The target, an N-acetyltransferase from Nocardioides guangzhouensis: MAALAPVAWPPPPIRTERLVLREPEARDRPVFIELLSSPDVHTYLGGPRPRDELERRLPETPEQWPGSFVVDLDGAMIGHVLLRRATEHSRPAAVGKADLGYLFLPPSWGSGYATEACAAALDWLDGALPGEPVVLTTQSANVGSMRLAAKLGFTEVERFHAWDAEQWLGLRTPQTQH

The starting design, a 67-residue minibinder: SAAEELLYSEMDKLNAGIAATNADDSLSKKEKKEVKKQLKDGFWDIFNALVDAGKVPYSFLYSLQPI

Backbone model:
């Protein structure tokens, strides 16, 4: 994966009904450490990173790059939404497309925040890069992520085995409106 | 960069090693878990060494695994 480009970056903060999508700031670092170290967050991922590793190696200001959005609820970070560029190291069906990923703190699950945030990021992308196809990869066993993908218009392209689990790759093509 | 390409190559080796371990009927479930842990630890050791050497940023982890 690579940083999302070419886009004008950063955009003004993106506001939804309940959320603000913004660039990472130094004050977000403890939440980034929690997201990356939480076993619950990583149930269907490559696994959490040790907290001592994160404390030593994560920059004081979490890295800002095109496509990296902190999800803010009432002034506090609750999640991270990533739009990246799939490189030649990705699945052939994904190469050259935008890729959507996300992580949310467990107390914030079950309130539709992930769907609301990802929908807003995708709406922004449709304006910034008109016609940009988007892929999403998730474990097929992750019912929450599969439901989110369906709600956001992703349809199955393939399933494959990687990271010790069956993976699901979905594709979203922006709809043309006149 | 050479470091980024090394990490992608090591990730391919990790996934291949995990698949081979799962397919090895001579190993118990416990032994498979331990072998896979050793493979993962080896990968992350290489990643952290490259970060400490300034060859890749720590945020490169977002390029290496699904989120």
């Amino acid at each position: 994966m690579a940083a999302l480009a070419p886009v004008a970056w950063p955009p003004p903060p993106i506001r939804t009904e309940r959320l603000v999508l913004r660039e990472p700031e130094a004050r977000d670092r403890p939440v980034f450490i929690e997201l990356l170290s939480s076993p619950d967050v990583h149930t269907y991922l490559g696994g959490p990173r040790p907290r001592d590793e994160l404390e030593r190696r994560l920059p004081e200001t979490p890295e800002q790059w095109p496509g990296s959005f902190v999800v803010d609820l009432d002034g506090a970070m609750i999640g991270h939404v990533l739009l990246r560029r799939a490189t030649e190291h990705s699945r052939p069906a994904a190469v050259g497309k935008a890729d959507l990923g996300y992580l949310f703190l467990p107390p914030s699950w079950g309130s539709g925040y992930a769907t609301e945030a990802c929908a807003a990021a995708l709406d922004w992308l449709d304006g910034a890069l008109p016609g940009e196809p988007v892929v999403l990869t998730t474990q097929s066993a992750n019912v929450g992520s599969m439901r989110l993908a369906a709600k956001l218009g992703f349809t199955e392209v393939e399933r494959f085995h990687a990271w010790d689990a069956e993976q699901w790759l979905g594709l979203r093509t922006p709809q043309t409106q006149h | 960069s050479a470091a980024e390409e090394l990490l992608y190559s090591e990730m391919d080796k990790l996934n291949a090693g995990i698949a081979a371990t799962n397919a090895d009927d001579s190993l118990s479930k416990k032994e498979k878990k331990e072998v896979k842990k050793q493979l993962k630890d080896g990968f992350w050791d290489i990643f952290n060494a490259l970060v400490d050497a300034g060859k890749v940023p720590y945020s490169f982890l977002y390029s290496l695994q699904p989120i």

The binder's first helix lay along the target's H89, W163 and D164 loops, while its second faced R49, E53 and R57. Its third helix and tail reached toward the target's L36 and the strands carrying H80, L82 and G101 to L103. All structures and binding effects here were computed, not measured, and could be mistaken. Each round added substitutions to the best design so far, the template.

Benchmarked against the starting design, A19D/L50A ranked higher for predicted binding. Neither original residue had a steady target contact. D19, on the first helix, now grazed the target's H161, a plausible partner for a carboxylate, while A50, on the second, made no contact. These small changes did not clearly explain the gain. Both substitutions entered the template.

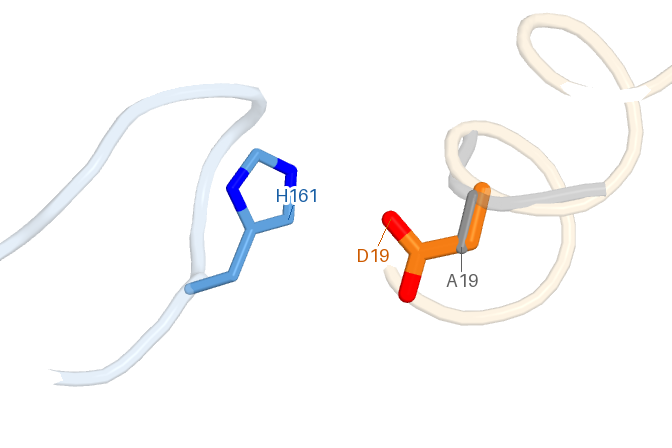
A19D beside the target's H161, with the old side chain in gray, the new one in orange and target residues in blue. Here and below, any dashes link polar atoms that lie close in one sampled model; only those that persist from model to model count as bonds in the text.

In silico, D52H/L64M left affinity about the same. Histidine gave up the second helix's salt bridge from D52 to the target's R57, and methionine, like leucine, only brushed the target's W163. The salt bridge therefore seemed dispensable. The template was unchanged.

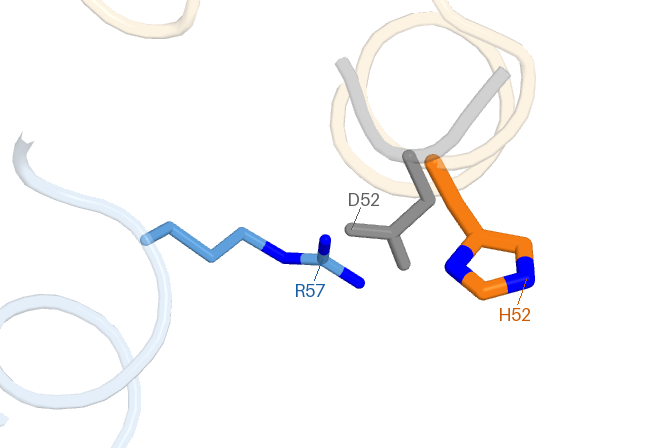
D52H beside the target's R57.

My reading of the prediction for E5D/Y58F was that binding barely moved. The shorter D5 lost a hydrogen bond to the target's H89, but also escaped the like charge of its E88. On the third helix, F58 lacked the hydroxyl that had bonded to the target's E53, yet kept packing against target L54, R57 and L58 and added L36 and P59. The ring may have mattered more than the hydroxyl. Neither substitution was kept.

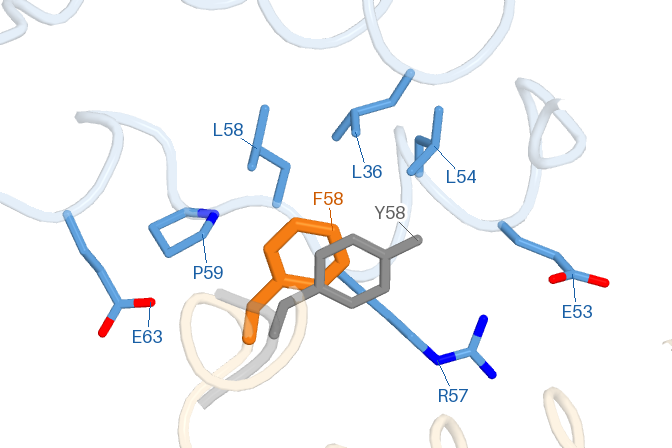
Y58F among the target's L36, E53, L54, R57, L58, P59 and E63.

Against the target, Y8S/S59V made for a worse predicted binder and was dropped. S8, on the first helix, still touched the target's H89 but lost tyrosine's hydrogen bond to the backbone of target M1. V59, on the third, rested against the target's E63 and W65 without serine's hydrogen bonds to E63. Either polar loss could have been responsible.

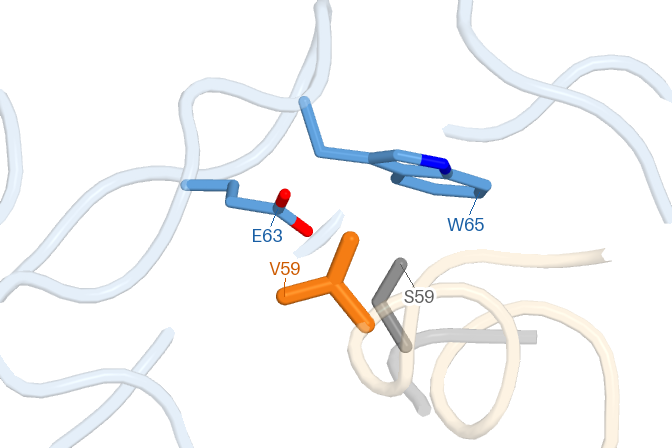
S59V beside the target's E63 and W65.

For E5T/N15T, the computed verdict was unfavorable, and the template stayed. Both first-helix threonines lacked steady contacts, so the hydrogen bonds from E5 to the target's H89 and from N15 to the backbone of its W163 disappeared. Since the E5 bond had been lost before at no net cost, I suspected position 15, where threonine was probably too short.

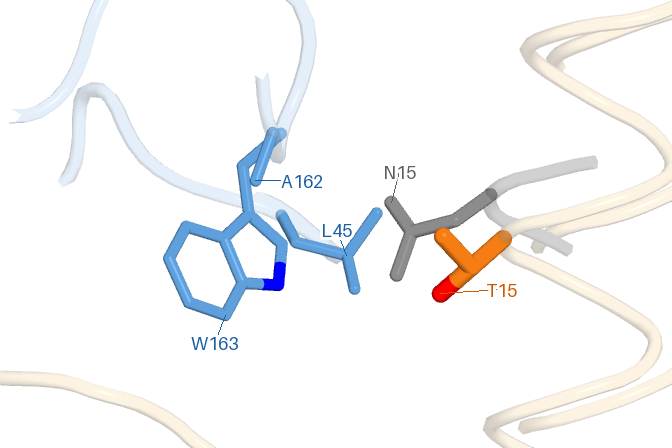
N15T with the target's L45, A162 and W163.

The M11R/K40M variant was predicted to bind more tightly than the template. R11, on the first helix, preserved methionine's packing on the target's W163 and added a hydrogen bond to the backbone of its H89. Arginine can do both, having a long hydrocarbon stem and a polar tip. On the second helix, where K40 had no steady contact, M40 settled against W163, as did the binder's F43. Fuller burial of that tryptophan and the new bond were both plausible contributors, and the pair was carried forward.

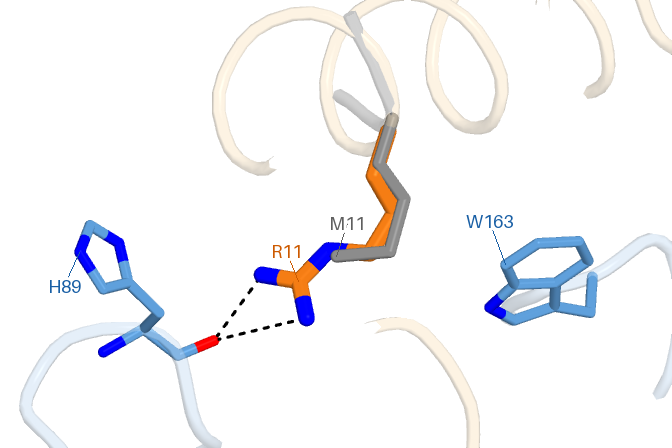
M11R with the target's H89 and W163.

Compared with this new template, Y62L/I67F ranked lower for predicted binding and was set aside. Y62, on the third helix, had packed against the target's L36, W65, H80 and L82, and leucine lost L36 and H80. The terminal F67 kept isoleucine's contacts with target G101 to L103 and added L82 and R84. A larger tail residue apparently could not replace the ring at 62, though it might also have crowded the site.

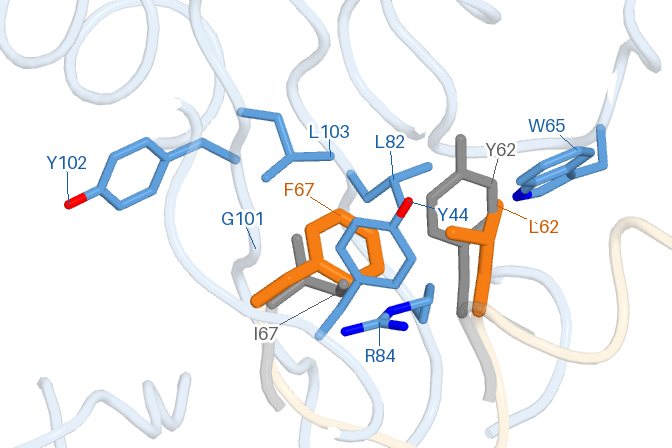
Y62L and I67F among the target's Y44, W65, L82, R84, G101, Y102 and L103.

N15E/Y62F lowered the modelled affinity and was not kept. F62 retained all of tyrosine's contacts. E15 packed on the target's A162 and W163 but lost the hydrogen bond to the W163 backbone, and the binder's D19 lost a bond it had by then formed with target H161. Unlike asparagine, a charged glutamate cannot donate a hydrogen bond. That again pointed toward position 15, without clearing Y62F.

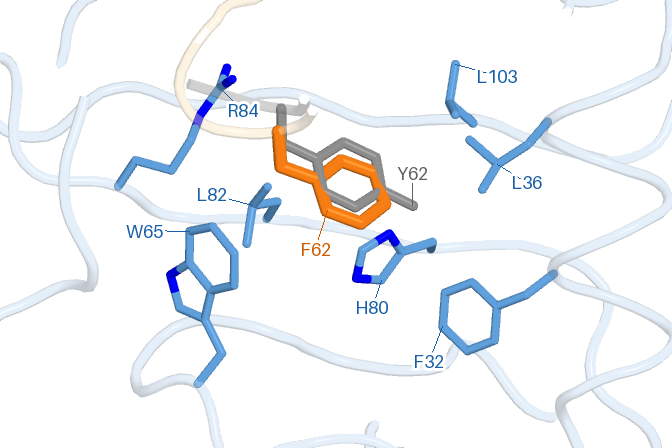
Y62F among the target's F32, L36, W65, H80, L82, R84 and L103.

I took the prediction for A2E/I67V to mean essentially unchanged binding. Position 2 had no steady contact in either form. The smaller V67 kept packing on the target's G101, lost side-chain contact with its Y102 and L103, and gained a backbone-to-backbone hydrogen bond with Y102, perhaps an even trade. The template stood.

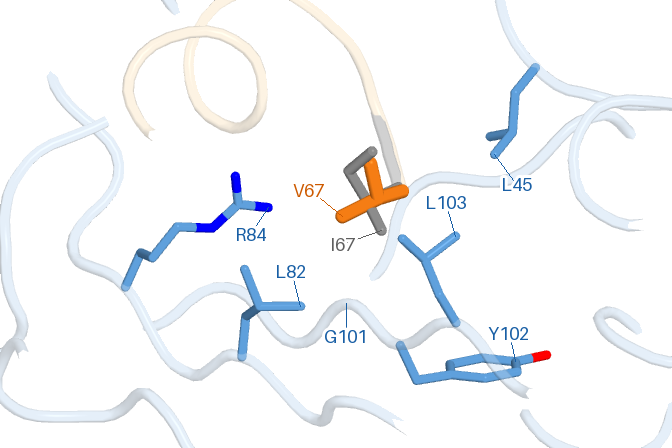
I67V among the target's L45, L82, R84, G101, Y102 and L103.

Y8N/K36E made for a far worse predicted binder and was discarded. On the second helix, K36 had formed a salt bridge with the target's D164, and glutamate put two negative charges together instead. N8 bonded to the target's H89 but, like serine earlier, lost the bond to its M1. The binder's R11 and L14 also came off target W163, and R11 lost its H89 bond. Charge repulsion probably helped unseat this patch, although the missing tyrosine may have shared the blame.

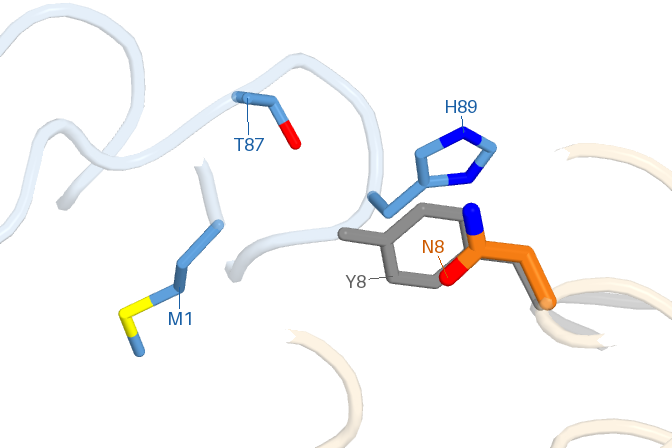
Y8N with the target's M1, T87 and H89.

The computed verdict on L6Y/K29D was neutral. These positions, on the first and second helices, had no steady target contact before or after, which likely explained why a new ring and a reversed charge mattered so little. The template remained as it was.

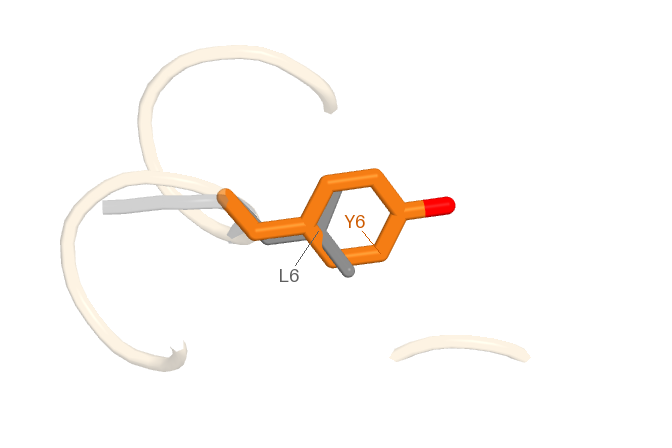
L6Y, with no target residue close enough to draw.

N48E/V51Q was expected to bind less tightly than the template and was dropped. On the second helix, E48 gained salt bridges with the target's R49 and R57, but replaced a hydrogen bond to its E53 with a like-charge encounter. Q51 traded valine's packing on R57 for a bond to that residue's backbone, and the binder's Y58 lost hold of E53. A neutral amide may have suited this patch of mixed charges better than an acid.

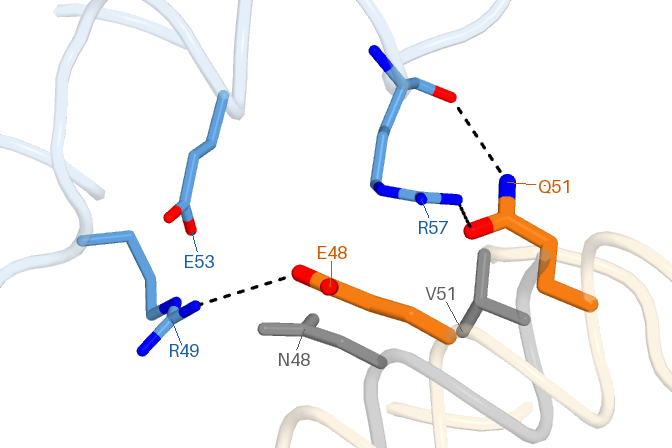
N48E and V51Q with the target's R49, E53 and R57.

I18V/W44Y ranked below the template for predicted binding and was not adopted. V18, on the first helix, still packed against the target's D164. On the second, W44 had spanned the target's R49 and W163, whereas tyrosine kept R49, bonded to the backbone of target G46 and lost W163. The new bond may have been poor compensation for the broader ring.

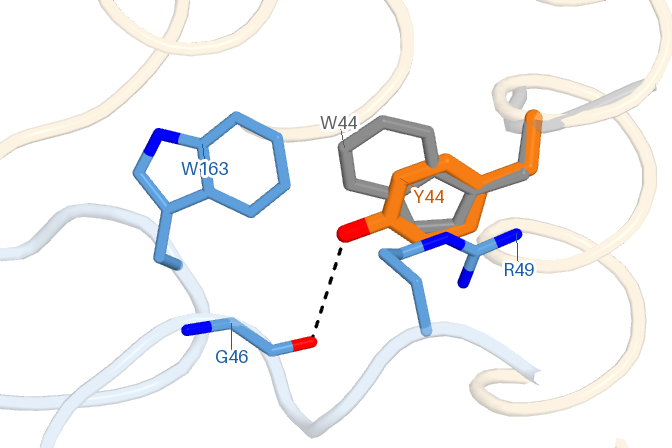
W44Y with the target's G46, R49 and W163.

In silico, E5R/P66T reduced affinity, so the template stayed. R5 made no steady contact, despite its charge being opposite to that of the target's E88. In the tail, T66 touched the target's M1 instead of its T137, while the binder's Q65 and I67 lost packing on target W163 and G101 respectively. Proline's rigidity may have been holding those neighbors in place.

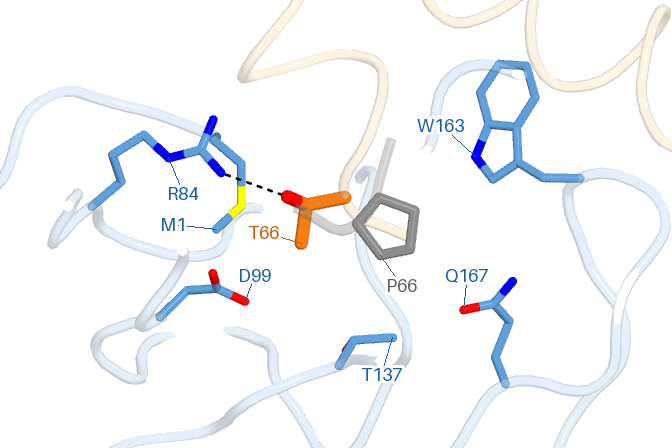
P66T among the target's M1, R84, D99, T137, W163 and Q167.

I read S26D/K30E as leaving predicted binding about the same. Position 26, in a loop, and position 30, on the second helix, made no steady target contact either way, so the added negative charge was presumably too remote to matter. Neither substitution was kept.

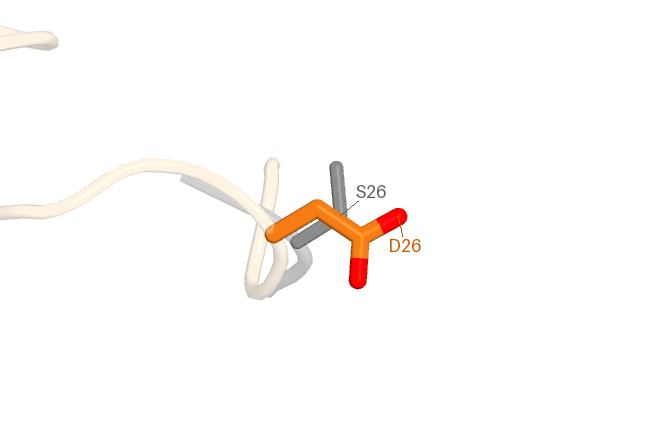
S26D, with no target residue close enough to draw.

The best design overall carried A19D/L50A/M11R/K40M and ranked far above the start for predicted binding, with a confidently modelled interface: SAAEELLYSERDKLNAGIDATNADDSLSKKEKKEVKKQLMDGFWDIFNAAVDAGKVPYSFLYSLQPI

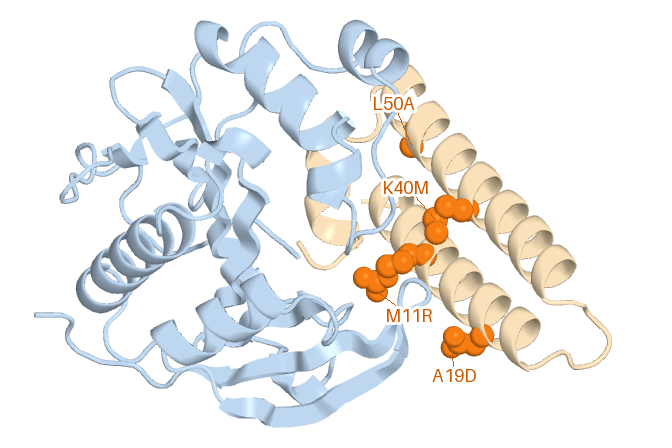
The final complex, with the target in pale blue, the binder in pale orange and the side chains that differ from the start as orange spheres.

Because substitutions came in pairs, the preferences of single positions remained inferences. The predictions favored surrounding the target's W163 with long or bulky binder side chains: R11, L14, M40, F43 and W44. Around that cluster they favored hydrogen-bonding partners for the target's backbone, namely Y8, R11 and N15, along with a positive K36 facing target D164 and possibly D19 beside target H161.

Elsewhere, the predictions favored a neutral amide at binder position 48, a nonpolar V51, aromatic rings at 58 and 62, a small hydrogen-bonding S59 and a rigid P66, with isoleucine or valine at 67. They disfavored acids facing the target's D164 or E53, smaller residues at binder positions 8, 44 and 62, and side chains at 15 that gave up the bond to the target's backbone.